A phenylalanine on a β-strand of the target, a TonB C-terminal domain-containing protein from Acidobacteriota, provided the aromatic ring of the site examined here. The binder was a 121-residue nanobody. All structures and binding effects were computed, and only experiments could confirm them.

Target sequence: MRVTYTPKPSYTDSARQNQVQGKVTLRVTFLASGGIGNISTVKGLPNGLTEQAIAAARAIRFTPAMVNGQPRSVTRQVEFNFAIY

Starting nanobody: QVQLVESGGGLVQPGGSLRLSCAASGIDFRRSDVGWYRQAPGKQRELVARSGYDGKLYYADSVKGRFTISRDNDKSTVYLQMNSLKPEDTAVYYCNIKELYGGGRFSITSWGQGTQVTVSS

This is the structural model for those sequences.
């Protein structure tokens, strides 16, 4: 499985104002069909950043994993890093 | 299919040496930051050493001068040479590989199963 496009999640106004930073960790299923499947949160951030990371994860584009020439769904742990500069 | 296979742990006396290996498959190893974490009983998992895809190295202060991380991109393998081992180094050691995208704003993380390192007399 190879990621071909990674969206940038948006900061929320409240997270920026409260200076919330860090990593959101998700488990994401990359479907054999080329779509994004189930998303669950391993470690979140407050002030809407978890939700922004989930929204960004749904927009990931990728080449499906292949086993013997057949596409296969895989579940991977992904991280989005939020930093204010 | 992603697999991380760790080896090289075991029981050693203080002052001894061990070399950990982590062989990866199904990962774009060359674009990855690779490294080792450890977790002692009752403690949080901590970063021990990291080899960046760009060649930058990191060592925790507690292991500087004793541990050496290295990588073989052709074999998709990361190593940790551990010298002058102390009882404080006793932990489960985990291989960690992060495939990086967008300058590190997004990553896909893989963990090994862990290998036990025990340093006692």
């Amino acid at each position: 499985m190879r990621v071909t496009y990674t969206p940038k999640p948006s900061y929320t106004d409240s997270a920026r104002q409260n200076q919330v930073q860090g990593k959101v960790t998700l488990r994401v299923t990359f479907l054999a069909s080329g779509g994004i499947g189930n998303i669950s949160t391993v470690k979140g951030l407050p002030n809407g950043l978890t939700e922004q990371a989930i929204a960004a994860a749904r927009a990931i584009r990728f080449t499906p994993a292949m086993v013997n020439g057949q596409p296969r769904s895989v579940t991977r742990q992904v991280e989005f890093n939020f930093a204010i500069y | 299919q992603v697999q991380l296979v760790e080896s090289g742990g075991g029981l050693v006396q203080p002052g001894g040496s061990l070399r950990l290996s982590c062989a990866a498959s199904g990962i774009d190893f060359r674009r990855s930051d690779v490294g080792w974490y450890r977790q002692a009983p009752g403690k949080q998992r901590e970063l021990v050493a990291r080899s960046g895809y760009d060649g930058k190295l990191y060592y925790a202060d507690s292991v500087k001068g004793r541990f050496t991380i290295s990588r073989d991109n052709d074999k998709s393998t990361v190593y940790l040479q551990m010298n002058s081992l102390k009882p404080e180094d006793t932990a489960v050691y985990y291989c960690n590989i992060k495939e990086l995208y967008g300058g590190g704003r997004f990553s896909i993380t893989s963990w090994g199963q862990g290998t036990q390192v025990t340093v006692s007399s």

Numbering is sequential along each chain rather than by an antibody scheme. In the starting model, the binder's third complementarity-determining region (CDR3) ran alongside the target strand, with residues 105, 107 and 109 forming backbone hydrogen bonds to target Asn81, Glu79 and Gln77, respectively. Binder Phe106 lay against the target's phenylalanine, Phe80. Each candidate was made from, and compared with, the best nanobody so far, called the working design.

## Candidate 1: Lys56Arg

Lys56Arg left predicted binding about as it was. Neither side chain at this CDR2 position kept any contact with the target, and the substitution was not retained.

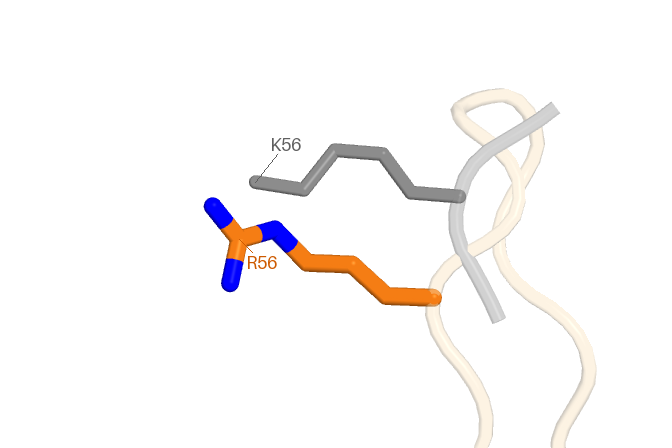
Lys56Arg is shown with the old side chain gray and the new one orange; target residues, blue in other close-ups, are too distant to appear. Only one of the repeated predictions is pictured each time, with dashes for its possible hydrogen bonds; a bond that most other predictions lack is treated as absent in the text.

## Candidate 2: Gly102Gln and Phe106Tyr

Gly102Gln with Phe106Tyr was computed to be strongly unfavorable for binding. Binder Gly102 had only grazed target Thr6, whereas Phe106 had nestled among target Thr6, Ile60, Val78 and Phe80. The variant could not be placed reliably on the target, and this pairing alone could not apportion the loss.

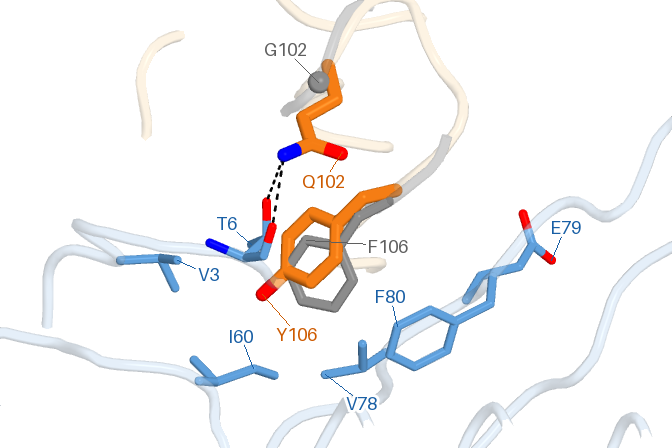
Gly102Gln and Phe106Tyr are shown with target Thr6, Ile60, Val78 and Phe80.

## Candidate 3: Phe106Tyr

Between the working design and the Phe106Tyr variant, the better predicted binder was the working design. Tyrosine kept target Thr6, Val78 and Phe80 but traded Ile60 for Pro7, and binder Ile108 lost target Val78. The largely nonpolar pocket probably accommodated the added hydroxyl poorly. The loss was smaller than in candidate 2, suggesting that Gly102Gln had added to the damage there.

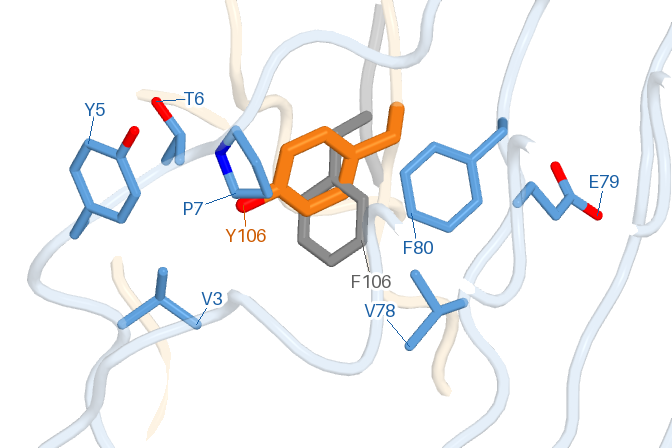
Phe106Tyr is shown with target Thr6, Pro7, Val78 and Phe80.

## Candidate 4: Tyr101Ile

Next to the working design, the Tyr101Ile variant was predicted to bind about equally well. Tyrosine had rested on target Val3 and Thr6, which isoleucine only brushed. Binder Gln1 gained a hydrogen bond to the backbone of target Met66 and binder Ile108 reached target Phe30, while binder Ser110 lost its hydrogen bond to target Arg76. Either the ring contributed little or these shifts offset its removal. Tyr101 stayed.

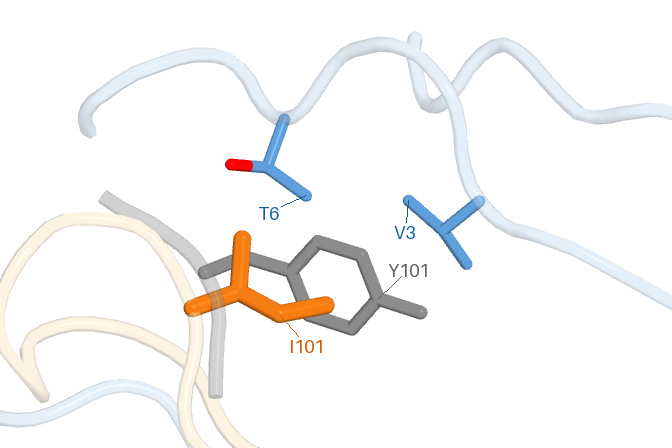
Tyr101Ile is shown with target Val3 and Thr6.

## Candidate 5: Arg105Met

With Arg105Met, the binder's engagement with the target was expected to be preserved. Like arginine, methionine lay against target Lys8 and kept the backbone bond to target Asn81, although binder Ile108 lost target Val78. The positive charge appeared dispensable, but the working design was unchanged.

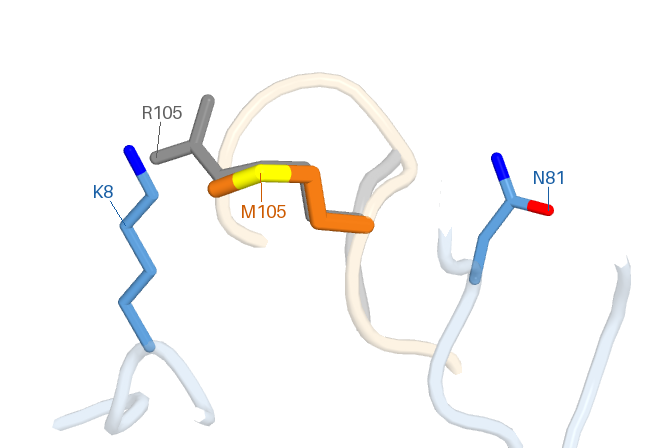
Arg105Met is shown with target Lys8 and Asn81.

## Candidate 6: Glu99Ala

The predicted consequence of Glu99Ala was weakened binding. Binder Glu99 had formed a salt bridge with target Arg76, whereas the short, uncharged alanine made no lasting contact. Loss of that charge pair was the likely cause, and Glu99 was kept.

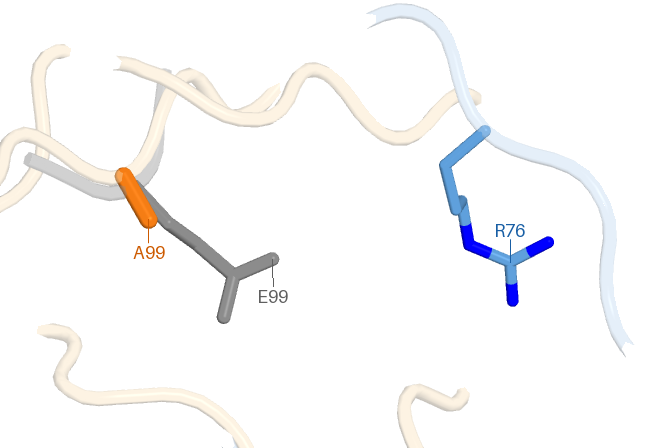
Glu99Ala is shown with target Arg76.

## Candidate 7: Tyr101Lys and Ser107Ala

Together, Tyr101Lys and Ser107Ala left modelled binding essentially unchanged. Lysine gave up tyrosine's packing and merely skimmed target Val3, while alanine preserved serine's backbone bond to target Glu79. As in candidate 4, binder Ile108 gained target Phe30 and binder Ser110 lost target Arg76. The pair was not adopted.

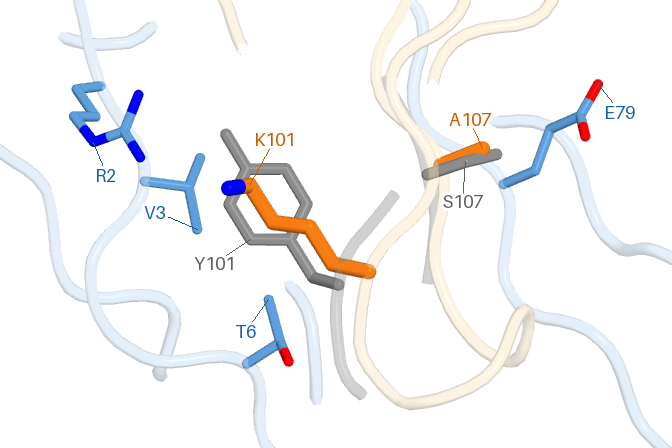
Tyr101Lys and Ser107Ala are shown with target Arg2, Val3, Thr6 and Glu79.

## Candidate 8: Arg105Glu and Phe106Tyr

Arg105Glu with Phe106Tyr was predicted to be unfavorable for binding. Glutamate kept arginine's contacts and added a salt bridge to target Lys8. Tyrosine hydrogen-bonded to target Thr6 and still met Phe80, but lost Ile60 and Val78. The outcome resembled that of Phe106Tyr alone, so the new polar contacts apparently did not repay the lost nonpolar packing.

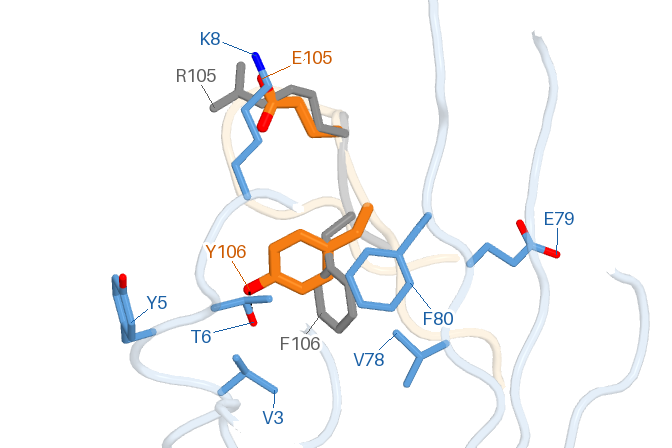
Arg105Glu and Phe106Tyr are shown with target Thr6, Lys8, Val78 and Phe80.

## Candidate 9: Phe106Lys

Of the working design and the Phe106Lys variant, the working design was by far the better predicted binder. Phenylalanine had occupied the pocket formed by target Thr6, Ile60, Val78 and Phe80, and with lysine no dependable binding arrangement emerged. Burying a charge among these mostly nonpolar side chains was probably too costly.

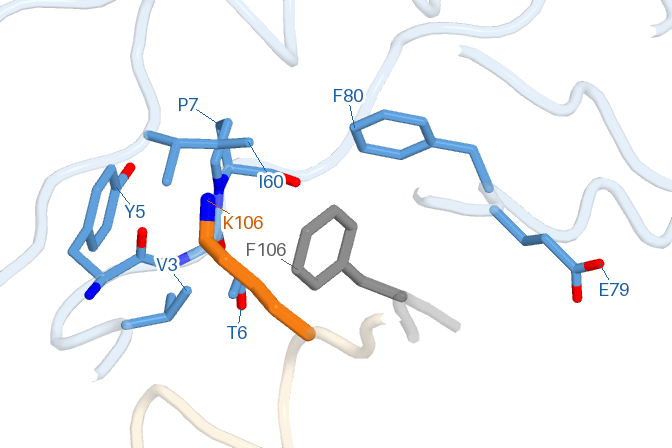
Phe106Lys, laid onto the earlier design's pose, is shown with target Thr6, Ile60 and Phe80.

## Candidate 10: Thr109Val

Compared with the working design, the Thr109Val variant was predicted to bind better. Valine kept the backbone bond to target Gln77 and added packing against target Gln77 and Glu79, although binder Ile108 lost target Val78. Exchanging a hydroxyl for a methyl preserved the branched shape that suits a strand and plausibly matched the aliphatic stems of those polar residues. Thr109Val entered the working design.

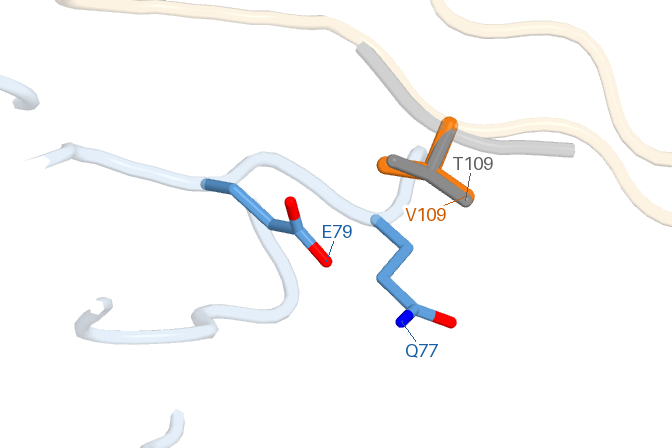
Thr109Val is shown with target Gln77 and Glu79.

## Candidate 11: Ser107His

On taking up Ser107His, the binder was expected to engage the target less well. Histidine retained the backbone bond to target Glu79 and added a further hydrogen bond to the same residue, so the contacts did not explain the loss. The substitution was dropped.

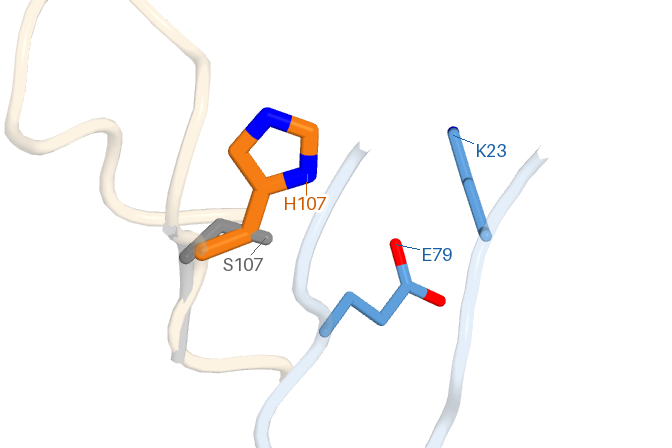
Ser107His is shown with target Lys23 and Glu79.

## Candidate 12: Ser107Ala and Ile108Leu

The computed consequence of Ser107Ala with Ile108Leu was strengthened binding. Alanine maintained the backbone bond to target Glu79. Isoleucine had touched target Val3 and Arg76, whereas leucine lay against Met1 and Val3. Binder Lys98 also gained packing on target Glu79, and framework Val2 lost target Arg76. A better nonpolar fit was plausible, but neither substitution was tested alone. Both were carried forward.

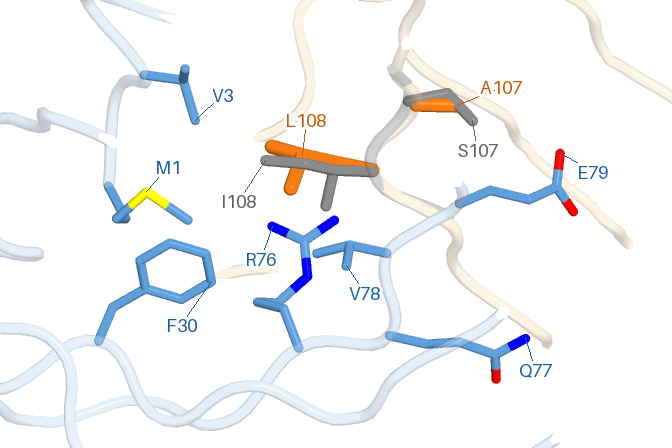
Ser107Ala and Ile108Leu are shown with target Met1, Val3, Arg76 and Glu79.

## Candidate 13: Lys98Trp and Phe106Tyr

Lys98Trp and Phe106Tyr together greatly weakened predicted binding. Binder Lys98 had formed a salt bridge with target Glu79, despite the nearby like charge of target Lys23, and Phe106 had filled its pocket, now including target Val3. The variant had no trustworthy placement. Losing the salt bridge or adding tryptophan's bulk may have compounded the earlier tyrosine penalty.

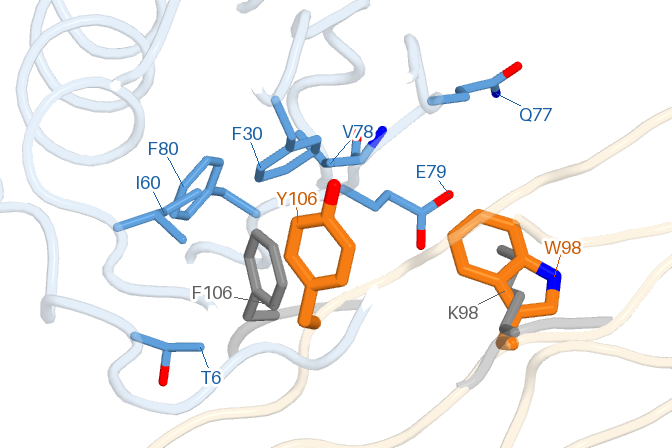
Lys98Trp and Phe106Tyr, laid onto the earlier design's pose, are shown with target Ile60, Val78, Glu79 and Phe80.

## Candidate 14: Tyr101Phe

Tyr101Phe was neutral for predicted binding. Phenylalanine covered target Val3 and Thr6 as tyrosine had, and binder Trp111 gained a hydrogen bond to target Gln77. The hydroxyl seemed unimportant, and the working design stayed as it was.

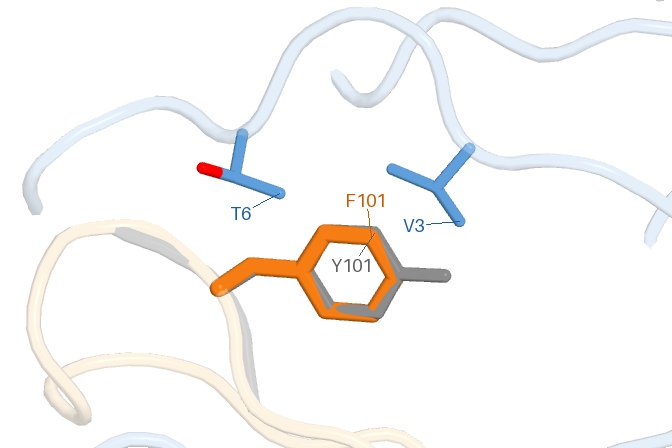
Tyr101Phe is shown with target Val3 and Thr6.

## Candidate 15: Gly102Ala and Phe106Pro

Between the working design and the variant carrying Gly102Ala and Phe106Pro, the predictions heavily favored the working design. Alanine, like glycine, scarcely reached target Thr6. Proline kept target Thr6, Val78 and Phe80 but lost Val3 and Ile60. Binder Arg105 also lost its backbone bond to target Asn81, and binder Leu108 left target Met1. Proline probably underfilled the pocket and disturbed strand pairing, although its effect was not isolated.

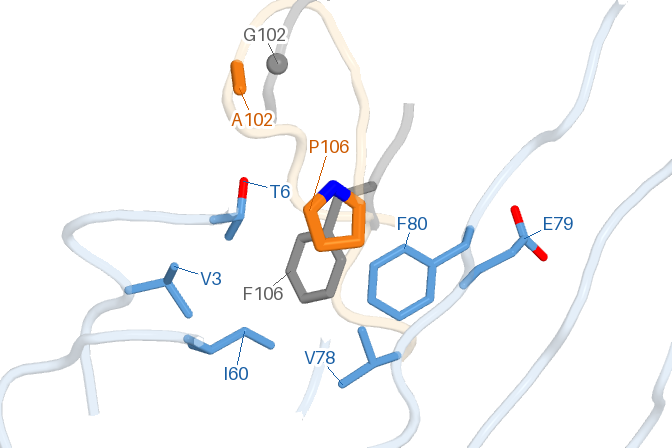
Gly102Ala and Phe106Pro are shown with target Val3, Thr6, Ile60, Val78 and Phe80.

## Candidate 16: Phe106Met

Next to the working design, the Phe106Met variant was modelled to bind better. Methionine met the same target residues as phenylalanine: Val3, Thr6, Ile60, Val78 and Phe80. Binder Arg105 gained hydrogen bonds to the backbone of target Thr6 and Pro7, while binder Leu108 lost target Val3. A flexible nonpolar chain may have conformed to the pocket better than a rigid ring. Phe106Met was retained.

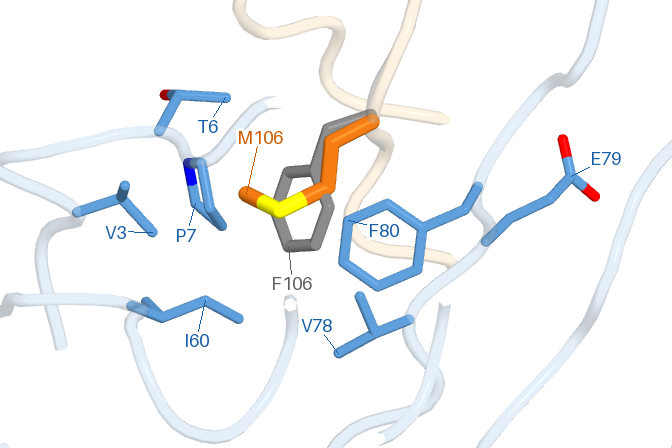
Phe106Met is shown with target Val3, Thr6, Ile60, Val78 and Phe80.

## Candidate 17: Val109Thr

With the reversion Val109Thr, engagement with the target was expected to be impaired. Threonine kept the backbone bond to target Gln77 and the contact with Glu79, but replaced valine's packing on Gln77 with a hydrogen bond. Binder Val2 and Leu108 gained contacts with target Arg76 and Val78, respectively. As in candidate 10, nonpolar packing seemed preferable here, and Val109 stayed.

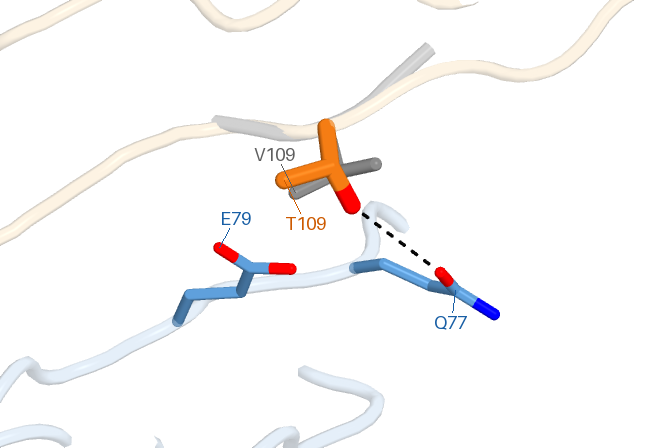
Val109Thr is shown with target Gln77 and Glu79.

## Candidate 18: Arg105Ser

The predicted consequence of Arg105Ser was preserved binding. Serine lost arginine's packing on target Lys8 and its hydrogen bonds to target Thr6 and Pro7, keeping only the backbone bond to Asn81. Those side-chain contacts therefore appeared to contribute little. The substitution was not adopted.

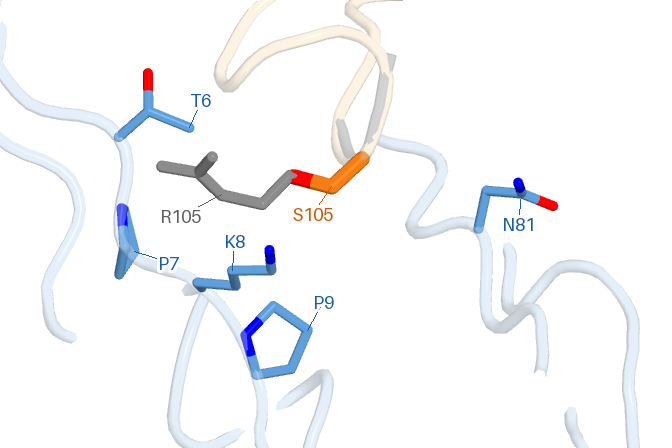
Arg105Ser is shown with target Thr6, Pro7, Lys8 and Asn81.

## Final design and target preferences

The best design was candidate 16, carrying Phe106Met, Ser107Ala, Ile108Leu and Thr109Val. It was predicted to bind far better than the starting nanobody, through a confidently modelled interface.

Final nanobody: QVQLVESGGGLVQPGGSLRLSCAASGIDFRRSDVGWYRQAPGKQRELVARSGYDGKLYYADSVKGRFTISRDNDKSTVYLQMNSLKPEDTAVYYCNIKELYGGGRMALVSWGQGTQVTVSS

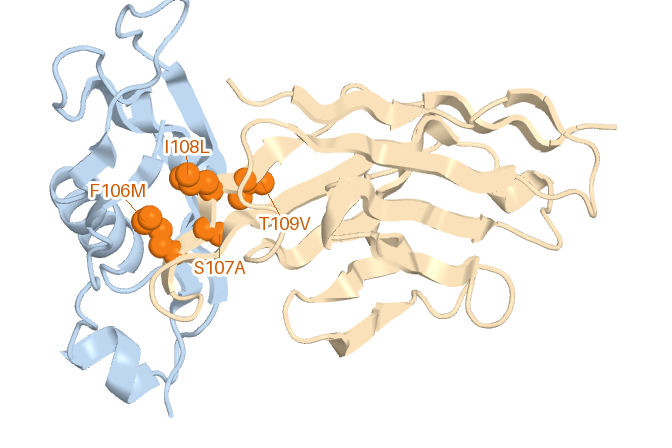
The whole final complex is shown with the target pale blue, the binder pale orange and the side chains that differ from the start as orange spheres.

The predictions favored a CDR3 that paired its backbone with target Gln77, Glu79 and Asn81 and placed a sizeable nonpolar side chain at binder position 106, in the pocket around target Ile60, Val78 and Phe80. Methionine did best there, followed by phenylalanine. Along the binder strand, valine was preferred to threonine at 109, and a small alanine at 107 was favored jointly with leucine at 108, whose partners shifted between models and ended as target Arg76. An acidic residue at binder position 99, opposite target Arg76, was also favored. Binder Lys98 paired with target Glu79, though its contribution was never isolated, while binder positions 101 and 105 tolerated varied side chains.

The predictions argued against tyrosine, lysine and probably proline at binder position 106, histidine at 107, and removal of the acid at 99. They also gave no support to trading nonpolar packing along the strand for extra hydrogen bonds.